# Reading substitutions in a nanobody designed against CopZ

Target, the copper chaperone CopZ from Bacillaceae: MKKVEISVRGMSCGHCVSTIEGALTQMDGVSSAKVNLEKNKVTVNLDTTKIHVLQIEEVVNGLGYNVGCHQVI

Starting nanobody (VHH): QVQLQESGGGLVQAGGSLRLSCAASGNIGSINFMGWYRQAPGKERELVAGILGSGGTIYADSVKGRFTISRDNAKNTVYLQMNSLKPEDTAVYYCAVFVYSLTPSPSSYNYWGQGTQVTVSS

Computed backbone of the complex, before any changes:
Amino acid sequence: MKKVEISVRGMSCGHCVSTIEGALTQMDGVSSAKVNLEKNKVTVNLDTTKIHVLQIEEVVNGLGYNVGCHQVI
Amino acid sequence: QVQLQESGGGLVQAGGSLRLSCAASGNIGSINFMGWYRQAPGKERELVAGILGSGGTIYADSVKGRFTISRDNAKNTVYLQMNSLKPEDTAVYYCAVFVYSLTPSPSSYNYWGQGTQVTVSS
């Protein structure tokens, strides 16, 4: 398991939180997802034997948000 | 339901080449990733290479410049061209097809091949 923080722009409302967290936690290999609207961050715990962070970023982009850099924390 | 047919593994001398292929069939939905993972004895499974739904490619640092991932969308087939093989590349290579759909609700399905042995002798 790795904890990864992704910078995400365009999250302007409360329903963005539930949409992103709901979509990401359905991905096999994602154990948790937490949105911080104020800091423009999405933090995920992922199993690197099953999933790559770029797959997560593809889903966030597909929901209509702008993905920036990510970092392992 | 997705079925994966892997081929192309085997025994090769260091410096040699192999080409793996994986054909996906069935009700394949929206592909998020197609590619290869590998597992050597006593190690965790690790990503080797893949193609994202957008067409972007991912490579493990240890294989960059030596391996090339490609996809034939008409056949839903992914290929891994492995050049300049090293004994450290010895592993079982698993085809992986990951499907993700947002509608009608978010769903994720990860499909794994049975694995094909690649052995690189020095």

The site includes two helical stretches of the target, around Ala23 and Gln26 and from Leu54 to Leu63, plus loop residues Met27, Asp28 and Thr48 to His52. Numbering is sequential along each chain, with no antibody scheme. Target residues are labelled as such, and all others belong to the binder.

Every structure and binding change here is computed, with nothing measured in the lab. Each variant modifies the working design, the best so far, and replaces it only if predicted to bind better. Substitutions come in groups, so any single one's contribution is an inference.

## Variant 1: p.Asn32Lys/p.Phe33Tyr/p.Ile58Phe

Problem: Would these substitutions tighten or loosen the predicted grip on the target?

Solution: Loosen it. In CDR1, Lys32 loses asparagine's hydrogen bond and packing with target Gln55, while Tyr33 gains a bond to that residue and reaches target Met27. In CDR2, Phe58 adds target Gln55 to its contacts with target His52 and Leu54. The binder shifts, suggesting that the bulkier set fits only by disturbing other contacts.

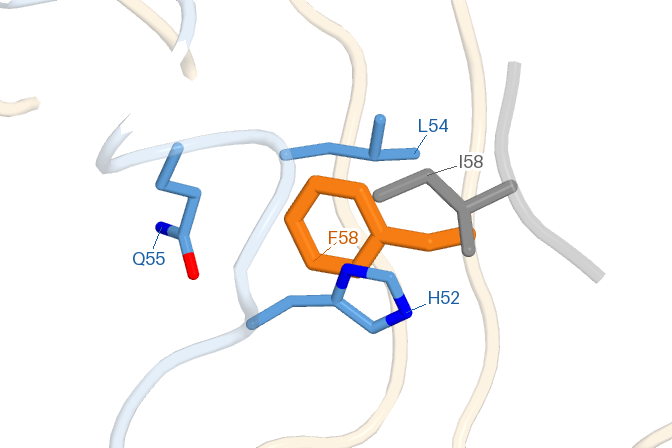
Close-up of p.Ile58Phe with target His52, Leu54 and Gln55, showing the old side chain in gray, the new one in orange and target residues in blue. Here and below, any dashes link polar atoms that lie close in one sampled model; a bond that most other predictions lack is treated as absent in the text.

## Variant 2: p.Gly56Arg/p.Ile58Tyr/p.Tyr100Phe

Problem: Keep or toss, going by predicted binding?

Solution: Keep; it improves, and this becomes the working design. In CDR2, Arg56 forms a salt bridge with target Glu57 where glycine had no steady contact, a plausible source of the gain. Tyr58 still lies against target His52 and Leu54. In CDR3, Phe100 gives up tyrosine's hydrogen bond to the backbone of target Ala23 but packs against target Ala23 and Val59.

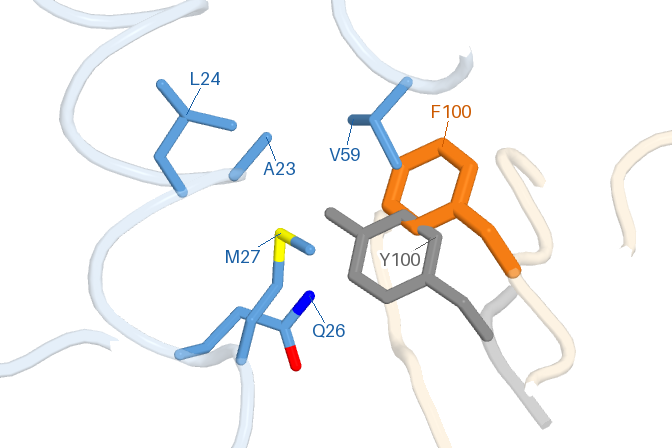
Close-up of p.Tyr100Phe with target Ala23, Gln26, Met27 and Val59.

## Variant 3: p.Phe100Leu/p.Ser107Asn/p.Asn110Leu

Problem: You are deciding whether to order this CDR3 variant. Should it bind better or worse than the working design?

Solution: Much worse, by prediction. Leu100 keeps target Val59 but loses target Ala23, and position 107 still only brushes target Gln26. Leu110 trades a hydrogen bond to the backbone of target Asp28 for packing against target Lys50. A hydrocarbon side chain may suit this charged patch poorly.

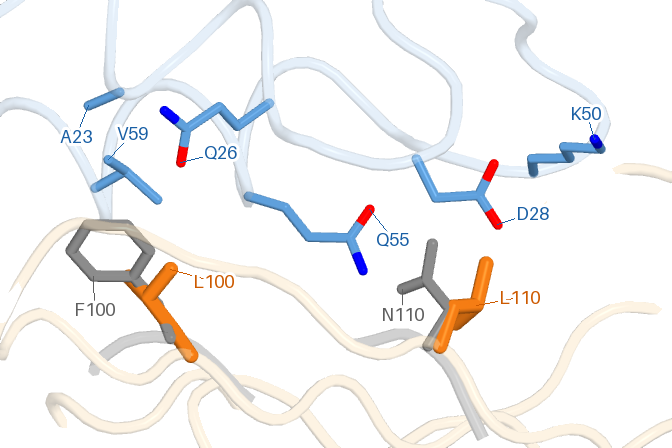
Close-up of p.Phe100Leu/p.Asn110Leu with target Ala23, Asp28, Lys50 and Val59.

## Variant 4: p.Tyr58Asn/p.Pro106Val/p.Ser108Phe

Problem: Is this set predicted to be affinity-enhancing, affinity-reducing or affinity-neutral?

Solution: Strongly affinity-reducing. Asn58 hydrogen-bonds to target His52 but leaves target Leu54. In CDR3, Val106 touches target Ala23 as proline did, while Phe108 rests on target Met27 and loses serine's backbone hydrogen bond to target Gln26. Phe98 also loses target Met27 and Val59, so the new ring may be crowding the loop.

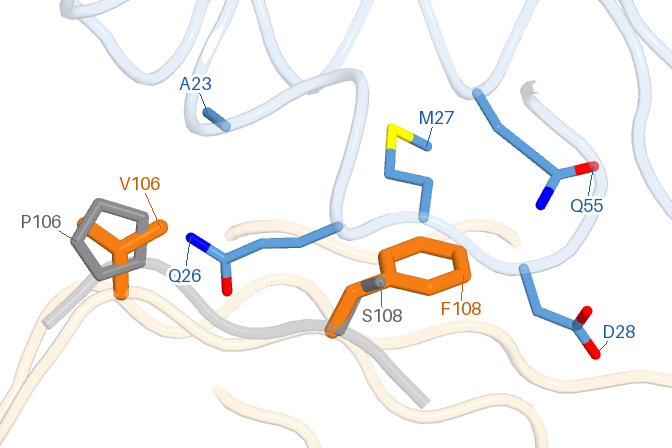
Close-up of p.Ser108Phe/p.Pro106Val with target Ala23, Gln26 and Met27.

## Variant 5: p.Tyr58Lys/p.Phe98Leu/p.Pro106Val

Problem: What is the expected binding outcome relative to the working design?

Solution: Likely much impaired. In CDR3, Phe98 spans target Met27, Gln55 and Val59, whereas Leu98 reaches only the glutamine, probably leaving hydrophobic surface uncovered. Lys58 retains tyrosine's partners. Val106 adds contacts with target Gln26 and Leu63, though removing proline may relax the loop.

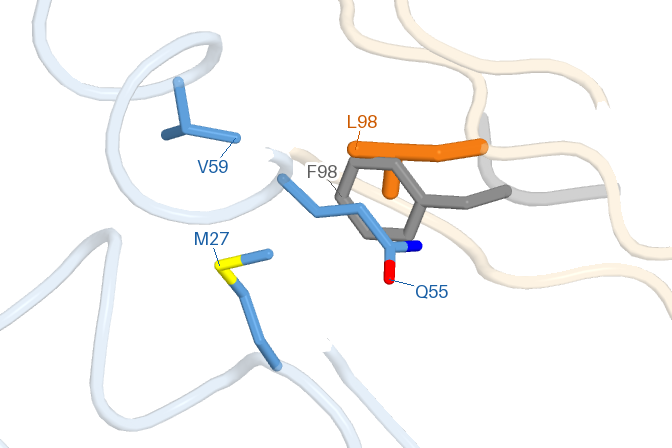
Close-up of p.Phe98Leu with target Met27, Gln55 and Val59.

## Variant 6: p.Ser107Glu/p.Ser108Arg

Problem: Would this pair tighten or loosen the modelled grip?

Solution: Loosen it greatly. Two small CDR3 serines beside target Gln26, one hydrogen-bonded to it through the backbone, become long, charged residues. The complex cannot be modelled with confidence, so no contacts explain the result.

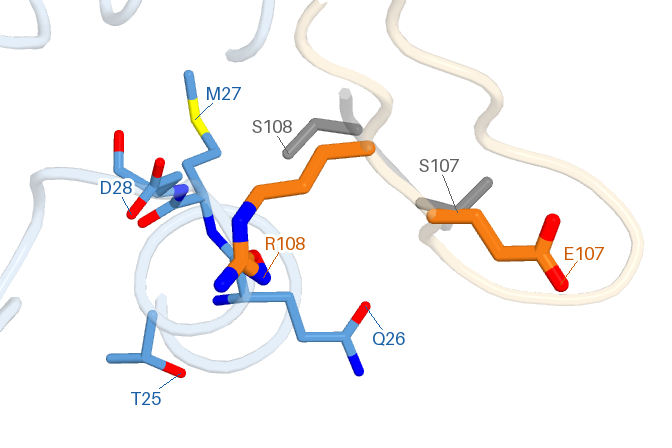
Close-up of p.Ser108Arg/p.Ser107Glu with target Gln26, Met27 and Asp28.

## Variant 7: p.Tyr58Phe/p.Asn110Arg

Problem: On expected binding, is this one to keep or toss?

Solution: Toss; it worsens. Phe58 retains tyrosine's partners. Arg110 keeps the bond to the backbone of target Asp28, adds a salt bridge to its side chain and engages target Lys50. However, framework Arg45 loses its hold on target Thr49, and Phe98 leaves target Gln55. Those losses may outweigh the new charge pair.

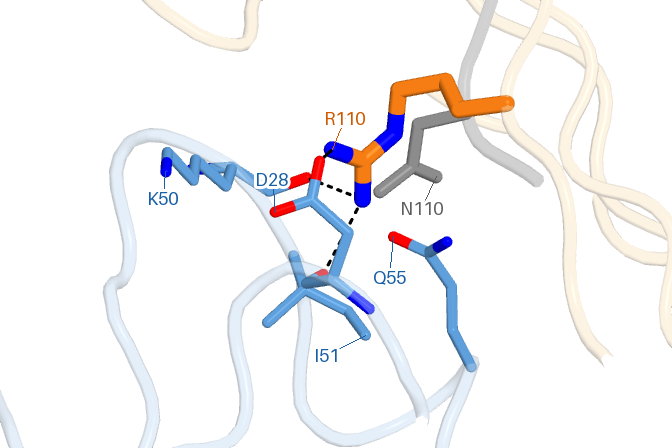
Close-up of p.Asn110Arg with target Asp28 and Lys50.

## Variant 8: p.Phe33Leu/p.Leu102Gln

Problem: Before ordering this variant, should you expect better or worse binding?

Solution: Far worse, according to the prediction. Leu33 still touches target Gln55, and Gln102 in CDR3 still touches target Leu63, so contacts alone do not explain it. Possibly leucine covers less than the ring did, or a polar amide makes a poor neighbour for the target's leucine.

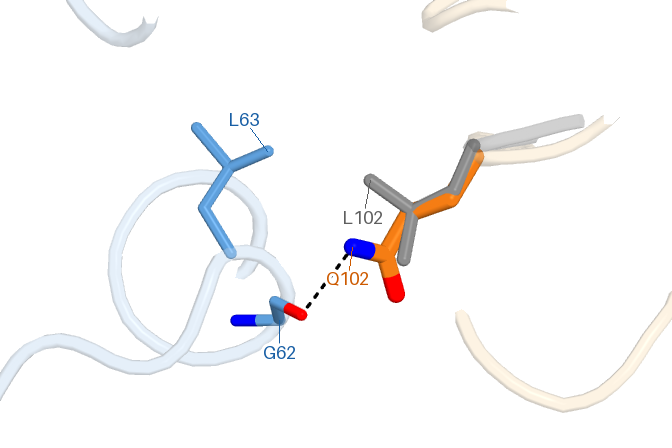
Close-up of p.Leu102Gln with target Gly62 and Leu63.

## Variant 9: p.Ile31Leu/p.Ser108Ile/p.Asn110Leu

Problem: How would you categorise the predicted effect on affinity?

Solution: Strongly affinity-reducing. Position 31 in CDR1 remains marginal. Ile108 packs against target Met27 and Val59 but drops the backbone bond to target Gln26, and Leu110 drops the bond to target Asp28. Extra hydrophobic contact seems a poor exchange for these polar links.

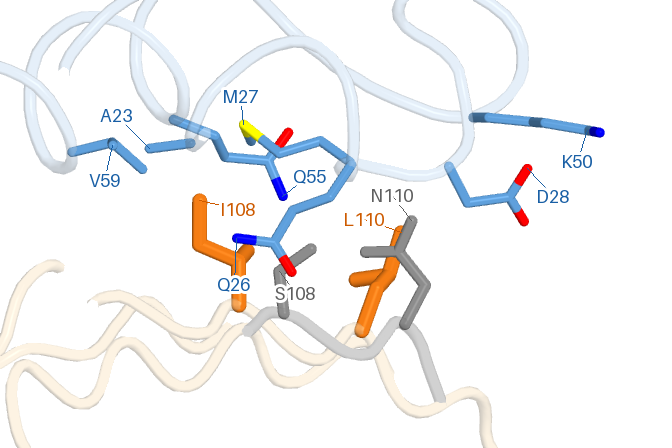
Close-up of p.Ser108Ile/p.Asn110Leu with target Gln26, Met27, Asp28 and Val59.

## Variant 10: p.Ser54Thr/p.Tyr58Gly/p.Asn110Asp

Problem: Report the expected binding outcome against the working design.

Solution: Likely impaired. In CDR2, Thr54 loses serine's faint contact with target Glu58, and Gly58 has no side chain to cover target His52 and Leu54. Asp110 replaces a hydrogen bond with a negative charge close to target Asp28. Lost packing and repulsion could both contribute.

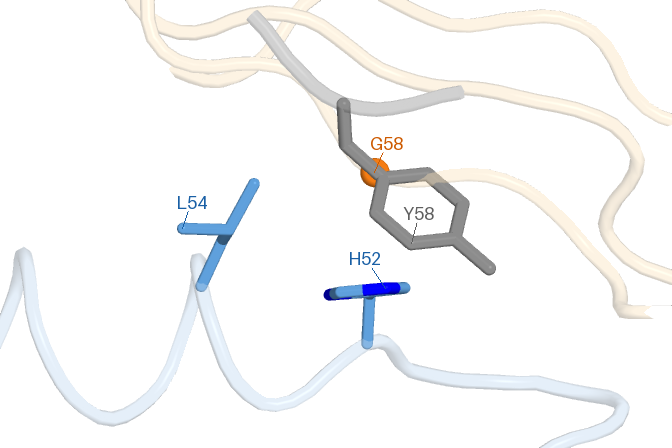
Close-up of p.Tyr58Gly with target His52 and Leu54.

## Variant 11: p.Gly53Ser/p.Phe98Tyr/p.Ser105Pro

Problem: Is the predicted grip tighter or looser?

Solution: Tighter, and this becomes the working design. Tyr98 keeps target Met27, exchanges target Gln55 and Val59 for target Asp28 and Ile51, and hydrogen-bonds to the aspartate's backbone as Asn110 lets go. Its hydroxyl plausibly anchors the ring. In CDR2, Ser53 now grazes target Glu58, and Ser54 gains a hydrogen bond to it. Pro105, like serine, has no steady contact but may stiffen CDR3.

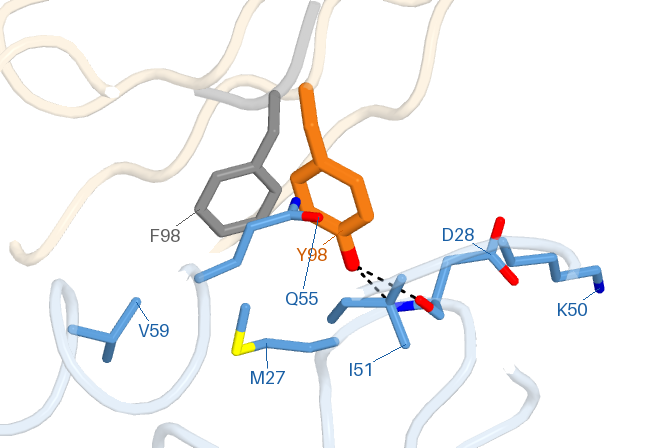
Close-up of p.Phe98Tyr with target Met27, Asp28, Ile51, Gln55 and Val59.

## Variant 12: p.Phe33Tyr/p.Arg56Asn/p.Ser108Asp

Problem: Judging by modelled binding, do you keep or toss it?

Solution: Toss; it worsens sharply. Asn56 forfeits the salt bridge to target Glu57, and Asp108 leaves target Met27 to bond with target Gln26. Tyr33 again bonds to target Gln55, and again the binder shifts, losing framework contacts with target Thr49 and His52. The added hydroxyl may be hard to accommodate.

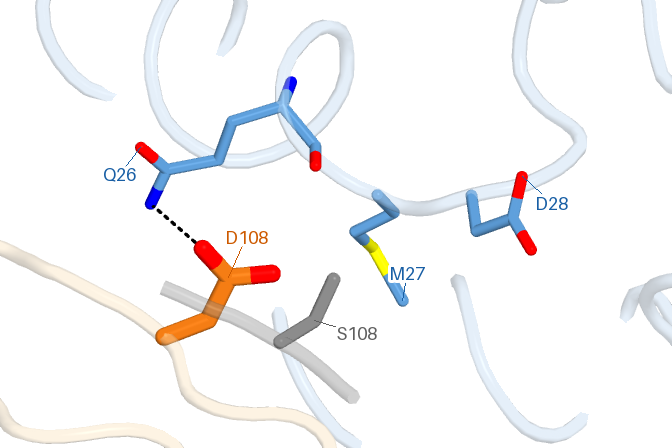
Close-up of p.Ser108Asp with target Gln26, Met27 and Asp28.

## Variant 13: p.Ile31Glu/p.Leu52Thr/p.Ser107Gly

Problem: If you ordered this variant, would you expect it to bind better or worse?

Solution: Much worse, by prediction. In CDR2, Leu52 lies across target Leu54, Gln55 and Glu58. The shorter Thr52 misses the glutamine, and Tyr58 also loses target Leu54, suggesting poorer coverage of this helix. Positions 31 and 107 make little or no contact before or after, though Glu31 adds negative charge against an acidic site.

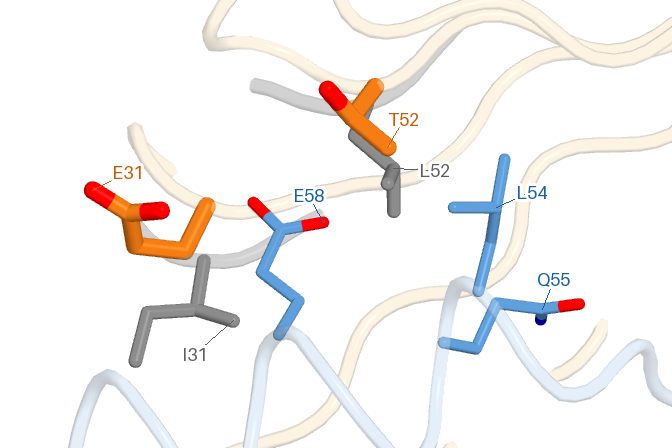
Close-up of p.Leu52Thr/p.Ile31Glu with target Leu54, Gln55 and Glu58.

## Variant 14: p.Thr57Ile/p.Phe100Val

Problem: Categorise the computed effect as affinity-enhancing, affinity-reducing or affinity-neutral.

Solution: Affinity-enhancing, so this becomes the working design. Position 57 in CDR2 has no steady contact either way. Val100 keeps only target Val59, giving up target Ala23, Gln26 and Met27. Elsewhere, framework Tyr37 and Trp112 gain target Lys50, and Asn110 packs against target Asp28, so the compact valine may let the binder settle differently. Leucine here accompanied a large predicted loss in variant 3, but alongside other substitutions.

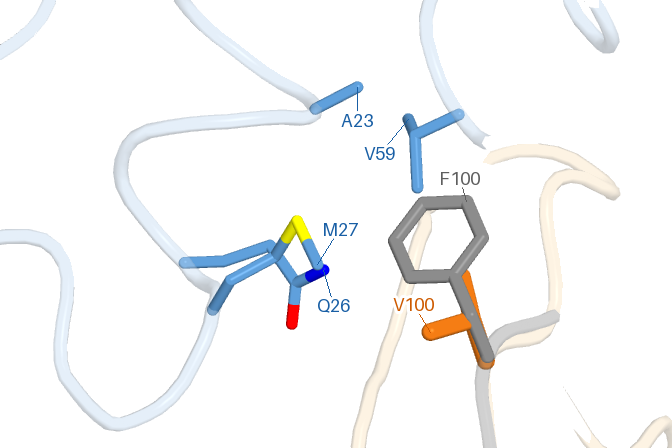
Close-up of p.Phe100Val with target Ala23, Gln26, Met27 and Val59.

## Variant 15: p.Phe33Ile/p.Ser107Gly

Problem: What binding outcome is expected relative to the working design?

Solution: Likely much impaired. Ile33 keeps target Gln55 and adds target Glu58, but the binder shifts and Asn32 loses its hydrogen bonds and packing with the glutamine. The phenyl ring may help position its neighbour. Gly107 remains peripheral, although it could make CDR3 more flexible.

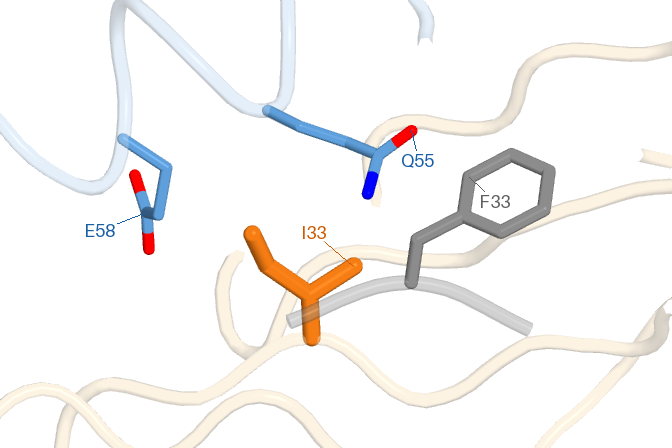
Close-up of p.Phe33Ile with target Gln55 and Glu58.

## Variant 16: p.Asn32Val/p.Tyr98Phe/p.Ser107Gly

Problem: Would these changes tighten or loosen the computed grip?

Solution: Loosen it greatly. Val32 touches target Glu58 but cannot reproduce asparagine's hydrogen bonds to target Gln55. Phe98 keeps target Met27 and Ile51 but, lacking a hydroxyl, loses the bond to target Asp28. Position 107 still only grazes target Gln26. Removing polar anchors from both loops is the likeliest cause.

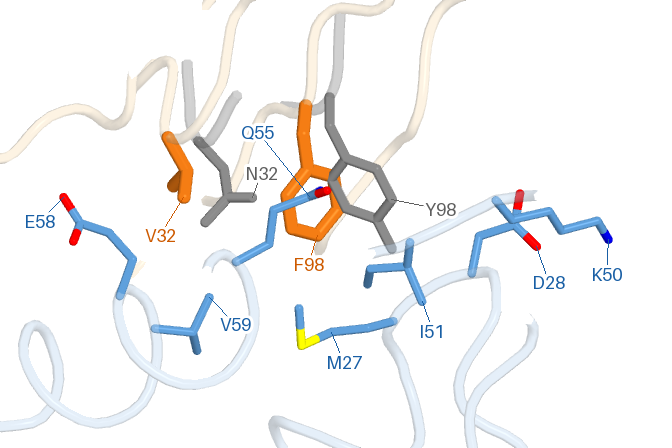
Close-up of p.Tyr98Phe/p.Asn32Val with target Met27, Asp28, Gln55 and Glu58.

## Variant 17: p.Phe33Leu/p.Tyr98Trp/p.Leu102Ile

Problem: Keep or toss, as far as predicted binding goes?

Solution: Toss; it falls steeply. Trp98 packs against target Ile51, Gln55 and Val59 but loses target Met27 and the bond to target Asp28, perhaps because the larger ring sits differently. Leu33 still touches target Gln55, yet Asn32 loses its bonds there. Ile102 keeps leucine's contacts with target Gly62 and Leu63.

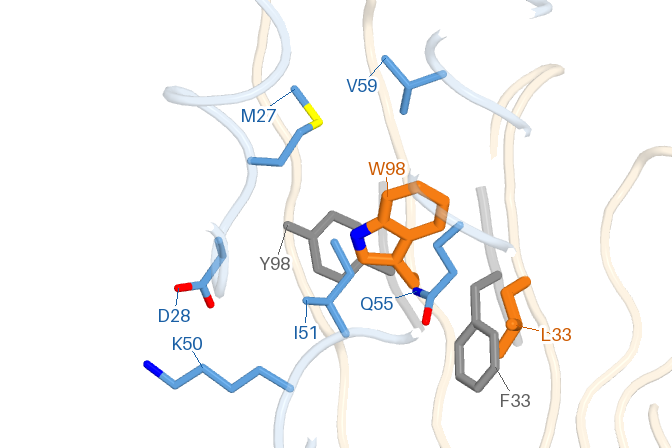
Close-up of p.Tyr98Trp/p.Phe33Leu with target Met27, Asp28, Ile51 and Gln55.

## The final design

Variant 14 is the best overall, with a confidently modelled interface and far better predicted binding than the start. It carries p.Gly53Ser/p.Gly56Arg/p.Thr57Ile/p.Ile58Tyr/p.Phe98Tyr/p.Tyr100Val/p.Ser105Pro.

Final sequence: QVQLQESGGGLVQAGGSLRLSCAASGNIGSINFMGWYRQAPGKERELVAGILSSGRIYYADSVKGRFTISRDNAKNTVYLQMNSLKPEDTAVYYCAVYVVSLTPPPSSYNYWGQGTQVTVSS

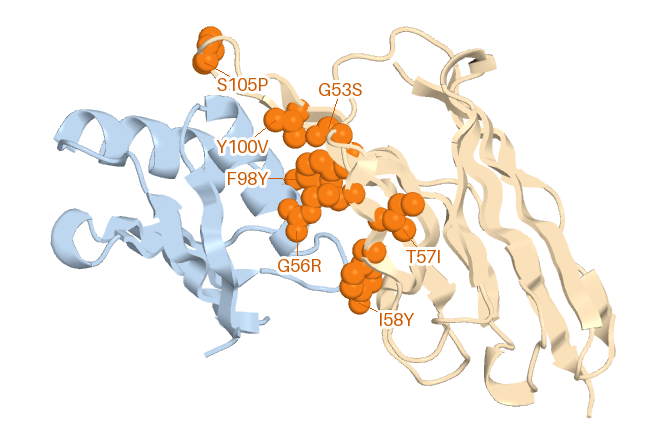
The whole final complex, with the target in pale blue, the binder in pale orange and side chains that differ from the start as orange spheres.

## What this target wants from a binder

In CDR1, the predictions favor an amide at 32 to hydrogen-bond with target Gln55, with phenylalanine beside it at 33. In CDR2, they favor Leu52 and Tyr58 covering target Leu54 and its neighbours, small hydroxyl side chains at 53 and 54 for target Glu58, and Arg56 pairing with target Glu57 and Glu58.

In CDR3, they favor Tyr98, which combines packing on target Met27 and Ile51 with a bond to the backbone of target Asp28. Aliphatic Val100 and Leu102 suit target Val59 and Leu63, Pro106 sits against target Ala23, and small, neutral, polar Ser108 and Asn110 serve target Gln26, Asp28 and Lys50. Framework Tyr37, Glu44, Arg45, Leu47 and Trp112 hold the target loop from Thr49 to His52.

The predictions disfavor bulky or charged residues at 108, hydrophobic or charged ones at 110, and replacing Asn32, Phe33 or Ser107, though each was tried only alongside other changes. They also caution against trusting a new contact that comes at the cost of established ones.